Engineer: A lone cysteine sits in a loop at this site on an archaeal TusA family sulfurtransferase, beside helices rich in lysine and asparagine. The binder is an antibody Fv.

Target: MRSDDFLDVKGKTCPMPVLLTKKKIKTLEPGKILEIIGDFPPAKKNIQNFLNINGHEVLDIQEEEGVYHIYTKKEG

Starting design: VH: EVQLVQSGAEVKKPGASVKVSCKASGYTFKYSSIHWVRQAPGQGLEWIGGIDLFFDDTKYRQKFQGRVTMTADTSTSTVYMELSSLRSEDTAVYYCARLPVPYGDGVPDGALDVWGQGTLVTVSS VL: DVQVTQSPSSLSASVGDRVTITCRSSQSLLKYNLNTVLSWYLHKPGKAPQLLIYEASNRASGVPDRFSGSGSGTDFTLTISSLQPEDFATYYCMQLLKTRYTFGQGTKVEIK

Computed backbone of the complex, before any changes:
Amino acid sequence: MRSDDFLDVKGKTCPMPVLLTKKKIKTLEPGKILEIIGDFPPAKKNIQNFLNINGHEVLDIQEEEGVYHIYTKKEG
Amino acid sequence: EVQLVQSGAEVKKPGASVKVSCKASGYTFKYSSIHWVRQAPGQGLEWIGGIDLFFDDTKYRQKFQGRVTMTADTSTSTVYMELSSLRSEDTAVYYCARLPVPYGDGVPDGALDVWGQGTLVTVSS
Amino acid sequence: DVQVTQSPSSLSASVGDRVTITCRSSQSLLKYNLNTVLSWYLHKPGKAPQLLIYEASNRASGVPDRFSGSGSGTDFTLTISSLQPEDFATYYCMQLLKTRYTFGQGTKVEIK
Repeated sequence: MRSDDFLDVKGKTCPMPVLLTKKKIKTLEPGKILEIIGDFPPAKKNIQNFLNINGHEVLDIQEEEGVYHIYTKKEG
Repeated sequence: EVQLVQSGAEVKKPGASVKVSCKASGYTFKYSSIHWVRQAPGQGLEWIGGIDLFFDDTKYRQKFQGRVTMTADTSTSTVYMELSSLRSEDTAVYYCARLPVPYGDGVPDGALDVWGQGTLVTVSS
Repeated sequence: DVQVTQSPSSLSASVGDRVTITCRSSQSLLKYNLNTVLSWYLHKPGKAPQLLIYEASNRASGVPDRFSGSGSGTDFTLTISSLQPEDFATYYCMQLLKTRYTFGQGTKVEIK
């Protein structure tokens, strides 16, 4: 899946992946797609919850070799 | 121990404003949001709005947009809710509550886990 | 607007009864949603609301085992397996979705 921007939070643990996601997605225009790349499993859930709570649609989640890629569309 | 302590009861006339404080202790203040919920006599719980303390960002329920302002003072770990143009239907108990940022497993997510004691606001002529 | 409807609006029960309260949302969860958007609260007059259940089924710290939550999608249930004297209260579900914090209308549990 293609994205308009990305955020790499590999190596970060809670709460930083969610907080950095909050910061990054504020910089996008509504309708743009952010790719979030991480490797800490509890944060994967926390990021999904944050996105759903704030109305940013999760379009796809891909995972390979312990690295997840979350594609989300900024609510707008 | 996580605590939210609110300011005391208020009596106001229609058209006035009220400012209620909510002082937080026992956790890292800026890694949360504080939300305000009210209950009018004989009614259920109603969400008013909230402030994200990490980004100093606010969201308000549409019916309160333009009448409510939420602010925070990080130096005192205190959140304020100001409601203006008061009407008799604004008579209620006002609660502040914490929406935590999860630090790991077992921390509530998407829920208001700690509540203040409530502040009665009475609007009467 | 998302609508959240609780059933029943009130009920009368005796100590020891099994009590079931349901919460229905007018909006279905998306494919990648988790049940983190639903929580249950207990509220007694003169006291602050108390979180019972978060993420549909997880008991909050200090909440007795007789309280359980279940459900997914649009339909959620709070169960009190054996009602105790301190459980007579009003119960609320809350849905948090798309920045909307929507409480159900409440279910009053009264002593028979």

How should I read the comparisons?

Analyst: Every structure and outcome here is computed, with none measured in an experiment. HC and LC mark the binder's heavy and light chains, each numbered sequentially. Each trial is compared with the parent sequence, the best design so far.

Engineer: HC D57, in CDR-H2, only grazes target K26. What does HC D57G do?

Analyst: Computed binding goes down. The variant has no reliable pose to inspect, but the aspartate may offer a useful negative charge near the lysine even without close contact.

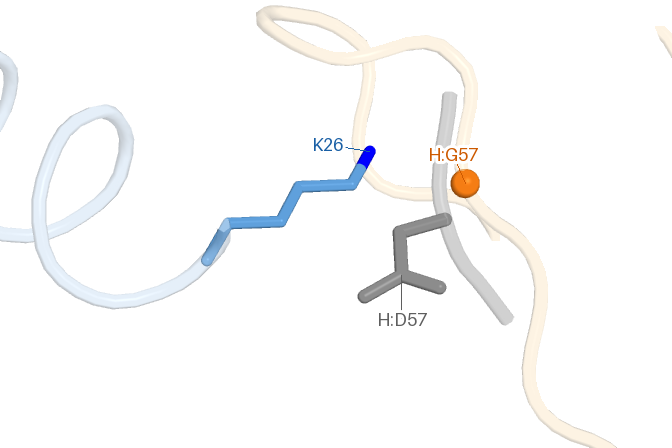
HC D57G beside target K26, with the old side chain gray, the new residue orange and the target blue. Only one of the repeated predictions is pictured each time, with dashes for its possible hydrogen bonds; the text counts only contacts that most of the models share.

Engineer: LC Y32, in CDR-L1, rests against target V58, D60 and I61, hydrogen bonding to D60 and, through its backbone, to N52. And LC Y32M?

Analyst: It is predicted to weaken binding, and its placement is uncertain. Methionine lacks the ring and hydroxyl, and its flexible chain may fit this strand poorly.

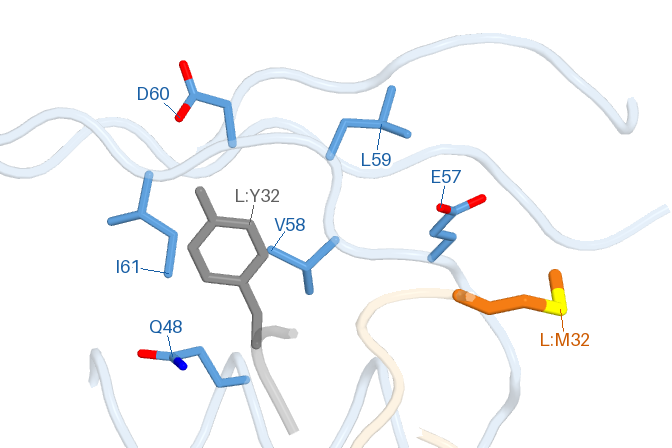
LC Y32M laid onto the parent's pose, near target V58, D60 and I61.

Engineer: What about LC L34G? That leucine just brushes target K45, Q48 and N49.

Analyst: The variant is less likely to bind, by the model, and has no dependable pose. Such light contacts hardly explain the loss, though glycine might loosen CDR-L1.

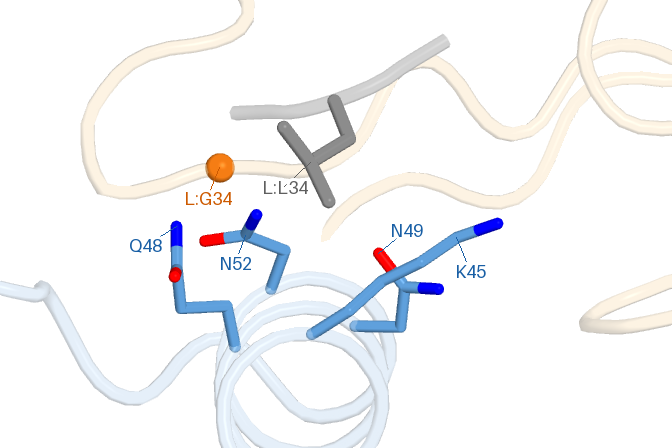
LC L34G overlaid on the parent's pose, with target K45, Q48, N49 and N52.

Engineer: LC E55, in CDR-L2, forms a salt bridge with target K45. How does LC E55Y fare?

Analyst: The mutation is predicted to destabilize the complex, leaving the geometry unresolved. The charge is gone, but the rigid ring could equally be the problem.

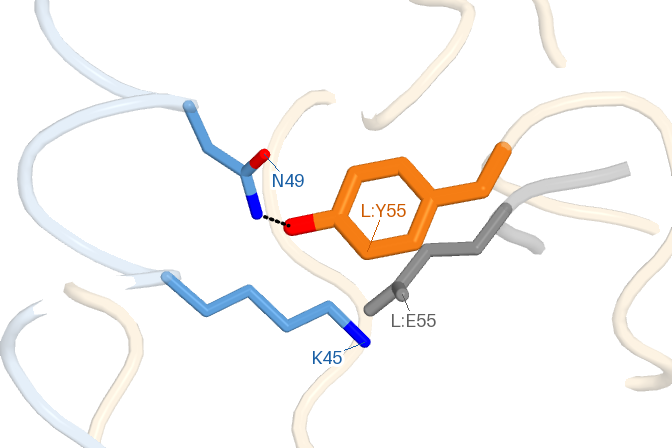
LC E55Y with target K45 and N49.

Engineer: HC F55, in CDR-H2, lies against target K22, K23 and K26. What happens with HC F55L?

Analyst: Computed binding goes up, so this becomes the parent sequence. The leucine still touches K22, its backbone hydrogen bonds to K26, and HC V101 gains contact with target P15. A smaller aliphatic group may settle more easily along the lysines' hydrocarbon stems.

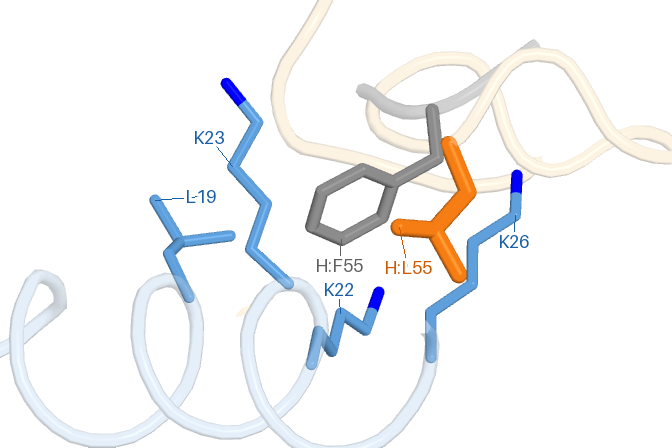
HC F55L among target L19, K22, K23 and K26.

Engineer: In the same loop, HC D52 makes a salt bridge to target K22. What of HC D52N?

Analyst: It is predicted to weaken binding greatly, and no trustworthy pose emerges. Asparagine is about the same size but neutral, which suggests that the charge matters.

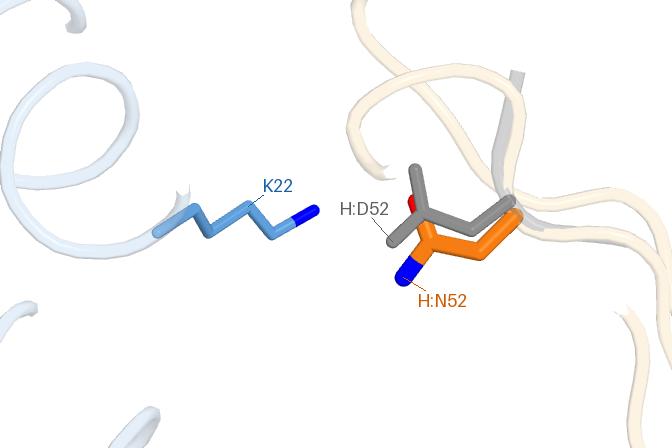
HC D52N placed on the parent's pose beside target K22.

Engineer: And HC D52Y, replacing that partner of target K22 with an aromatic ring?

Analyst: Computed binding drops sharply, again without a clear pose. Tyrosine cannot supply the salt bridge and may crowd the lysine too.

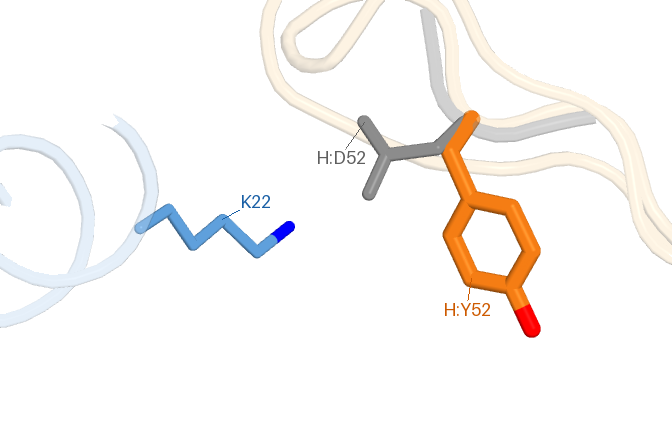
HC D52Y superimposed on the parent's pose, with target K22.

Engineer: LC L96, in CDR-L3, contacts target I53. How does LC L96I compare?

Analyst: It is predicted to stabilize the complex and is carried forward. Isoleucine touches the same target residue, so the contacts alone don't explain the gain.

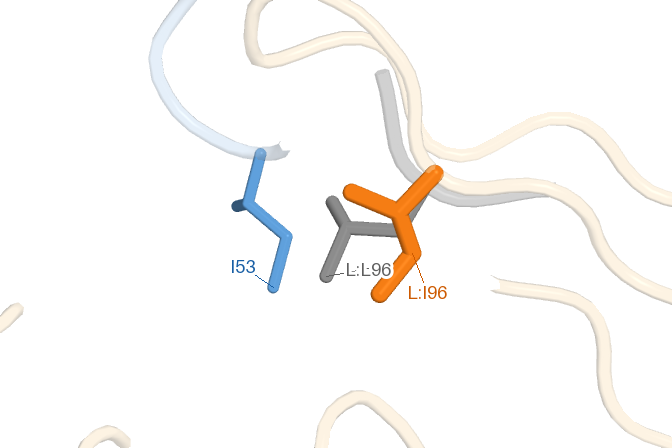
LC L96I next to target I53.

Engineer: HC P102, in CDR-H3, sits against target N46. What does HC P102H do?

Analyst: By the model, that design is less likely to bind. Histidine touches target V18 instead. HC F54 loses contact with target K23, HC V101 with target L19, and HC L55 loses its hydrogen bond to target K26. The larger ring may displace the neighboring loops.

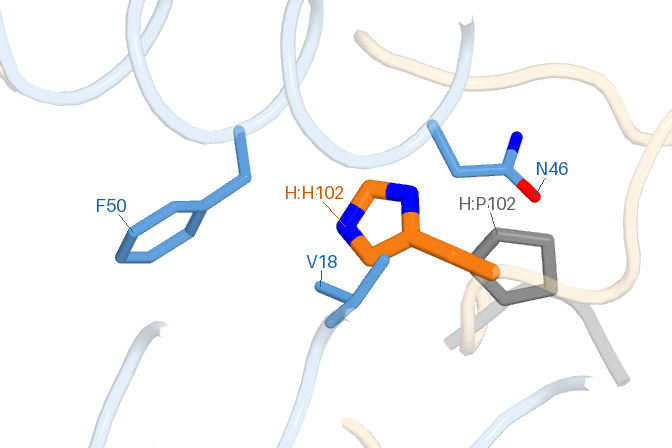
HC P102H with target V18, N46 and F50.

Engineer: What about HC D52E, lengthening the acid that pairs with target K22?

Analyst: Computed binding goes down, though less than with the neutral replacements. The salt bridge survives, but HC F54 loses contact with target K23. Reach apparently matters as well as charge.

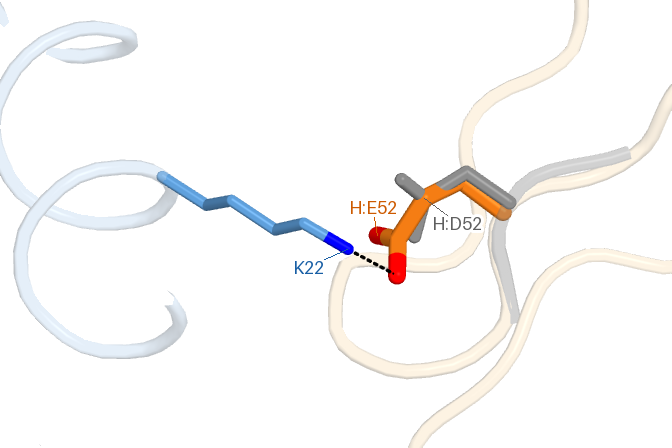
HC D52E beside target K22.

Engineer: LC E55R reverses the charge of the glutamate paired with target K45. What follows?

Analyst: Predicted binding is about the same, and the parent sequence stays. Arginine puts a positive charge near K45. HC P102 gains target V18, LC Y32 trades target V58 for G55, and HC L55 and LC T99 lose backbone hydrogen bonds to the target. This salt bridge seems dispensable, so the earlier tyrosine's trouble was perhaps its shape.

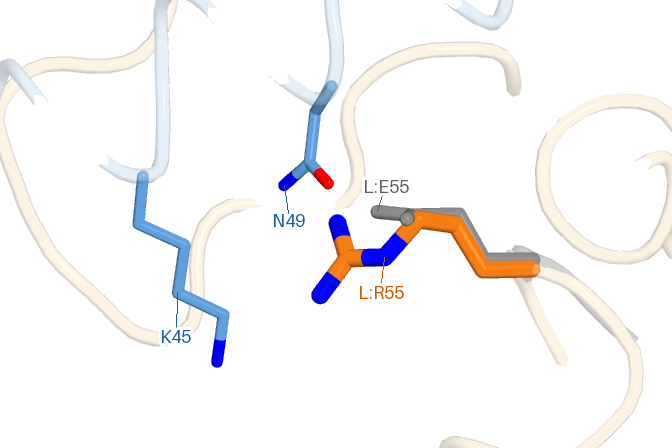
LC E55R near target K45 and N49, with the parent laid onto the new pose.

Engineer: LC I96 leans on target I53. What if LC I96G removes the side chain?

Analyst: Computed binding hardly changes, and isoleucine is kept. Glycine scarcely reaches I53, but HC Y31 gains target M16, LC K98 gains target N54, and HC D57 forms a salt bridge with target K26. These may offset losing the HC L55 hydrogen bond, the LC E55 salt bridge and the contact between LC Y32 and target V58.

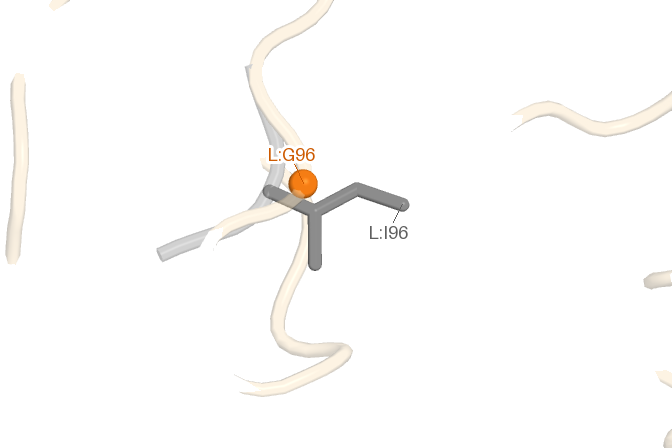
LC I96G, with the parent overlaid on the new pose.

Engineer: LC T99, also in CDR-L3, touches target N54 and shares a backbone-to-backbone hydrogen bond with target I53. And LC T99G?

Analyst: The model makes this variant more likely to bind, and it becomes the parent sequence. The N54 contact goes, while the hydrogen bond, which needs no side chain, remains. Glycine may let the loop make that bond with less strain.

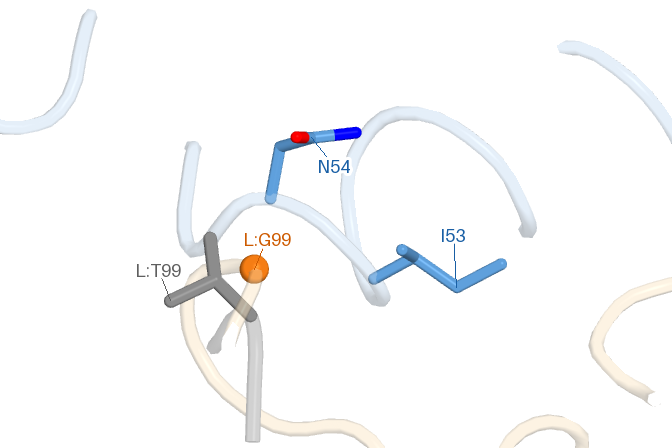
LC T99G with target I53 and N54.

Engineer: LC Y32 still covers target V58, D60 and I61 and hydrogen bonds to D60. How does LC Y32V do?

Analyst: It leaves computed binding roughly level, so tyrosine stays. Valine contacts target N52 instead of the strand. The ring thus seems replaceable, and a compact branched group may find an alternative fit that methionine does not.

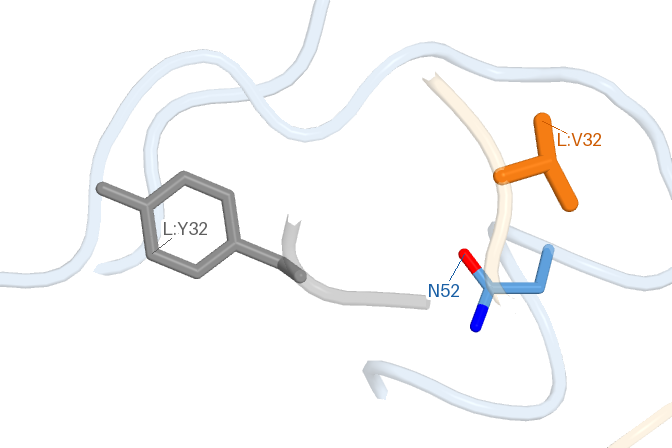
LC Y32V beside target N52, with the parent placed on the new pose.

Engineer: LC V37, in CDR-L1, presses against target I53. What comes of LC V37G?

Analyst: It is predicted to strengthen binding and joins the parent sequence. Glycine only skims I53, yet HC D57 gains a salt bridge to target K26, HC P102 reaches target V18, and the HC G104 backbone hydrogen bonds to target N46. HC L55 loses its bond to K26, and HC V101 its contact with target L19. Removing bulk may let the whole Fv reseat.

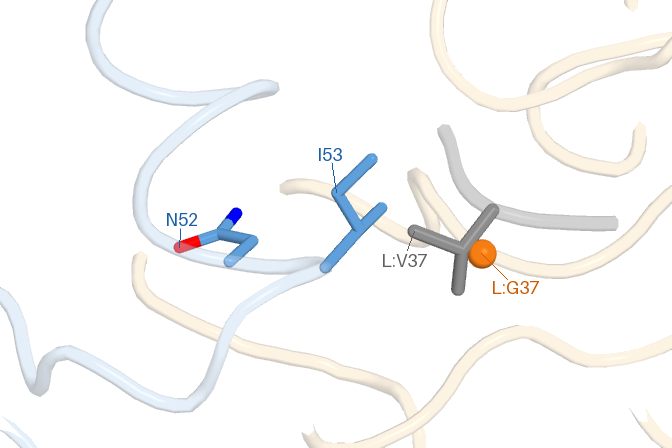
LC V37G with target N52 and I53.

Engineer: HC P102 now touches both target V18 and N46. What does HC P102H do in this background?

Analyst: It is about as likely to bind as the parent, by the model, and proline remains. Histidine keeps both contacts, while HC V101 loses target P15. Since the same mutation was unfavorable earlier, the intervening light-chain changes may have made room for it.

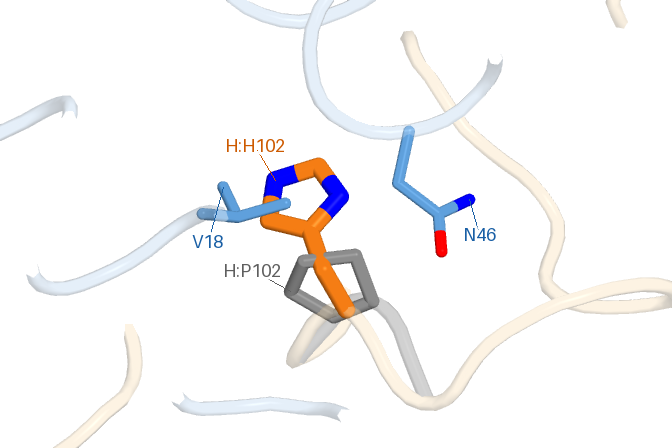
HC P102H beside target V18 and N46.

Engineer: HC D52 now lies against target K22 as well as forming the salt bridge. What about HC D52I?

Analyst: That is predicted to destabilize the complex severely, with no reliable pose. Isoleucine presumably leaves the lysine's charge without a partner, as asparagine and tyrosine would.

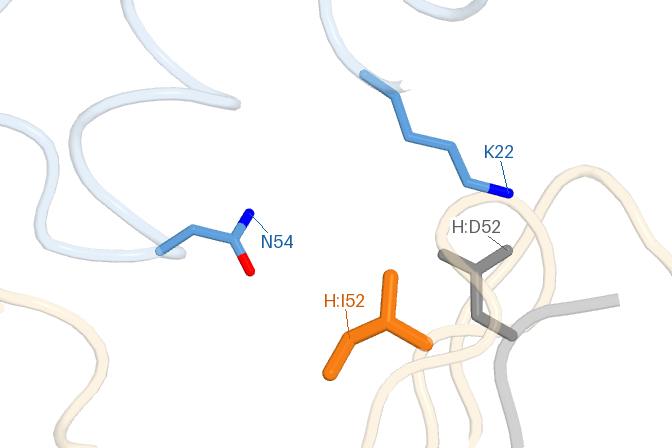
HC D52I with target K22 and N54.

Engineer: Which design comes out best overall?

Analyst: The one carrying HC F55L and LC V37G/L96I/T99G. By the model, it is far more likely to bind than the start, and its interface is predicted with confidence.

Final design: VH: EVQLVQSGAEVKKPGASVKVSCKASGYTFKYSSIHWVRQAPGQGLEWIGGIDLFLDDTKYRQKFQGRVTMTADTSTSTVYMELSSLRSEDTAVYYCARLPVPYGDGVPDGALDVWGQGTLVTVSS VL: DVQVTQSPSSLSASVGDRVTITCRSSQSLLKYNLNTGLSWYLHKPGKAPQLLIYEASNRASGVPDRFSGSGSGTDFTLTISSLQPEDFATYYCMQILKGRYTFGQGTKVEIK

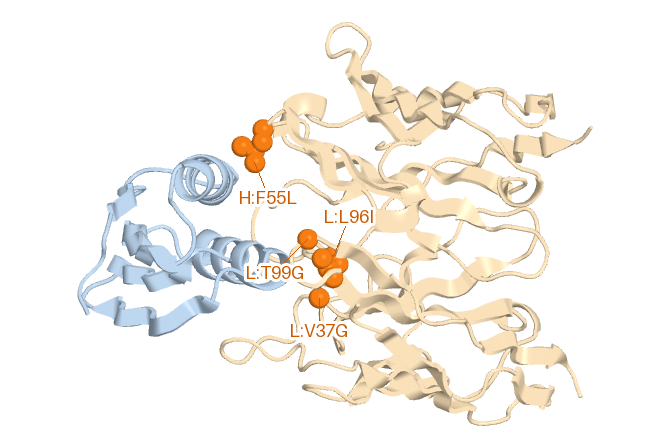
The final complex, target pale blue and binder pale orange, with side chains that differ from the start as orange spheres.

Engineer: So what does this target want from a binder?

Analyst: Above all, the predictions favor a short acid, HC D52, facing target K22. Around it, hydrophobic HC F54 and L55 cover target L19 and the lysines, while acidic HC D57 pairs with target K26. CDR-H3 contacts target P15 and V18 and hydrogen bonds to N46 and N49, with proline the safer choice at HC 102.

On the light chain, they favor tyrosine or valine at LC 32 and leucine at LC 34. Near target I53, they prefer isoleucine over leucine at LC 96, where glycine is also tolerated, and glycine at LC 37 and 99, with the CDR-L3 backbone supplying hydrogen bonds.

They argue against neutralizing or lengthening HC D52, glycine at HC 57 or LC 34, methionine at LC 32 and tyrosine at LC 55.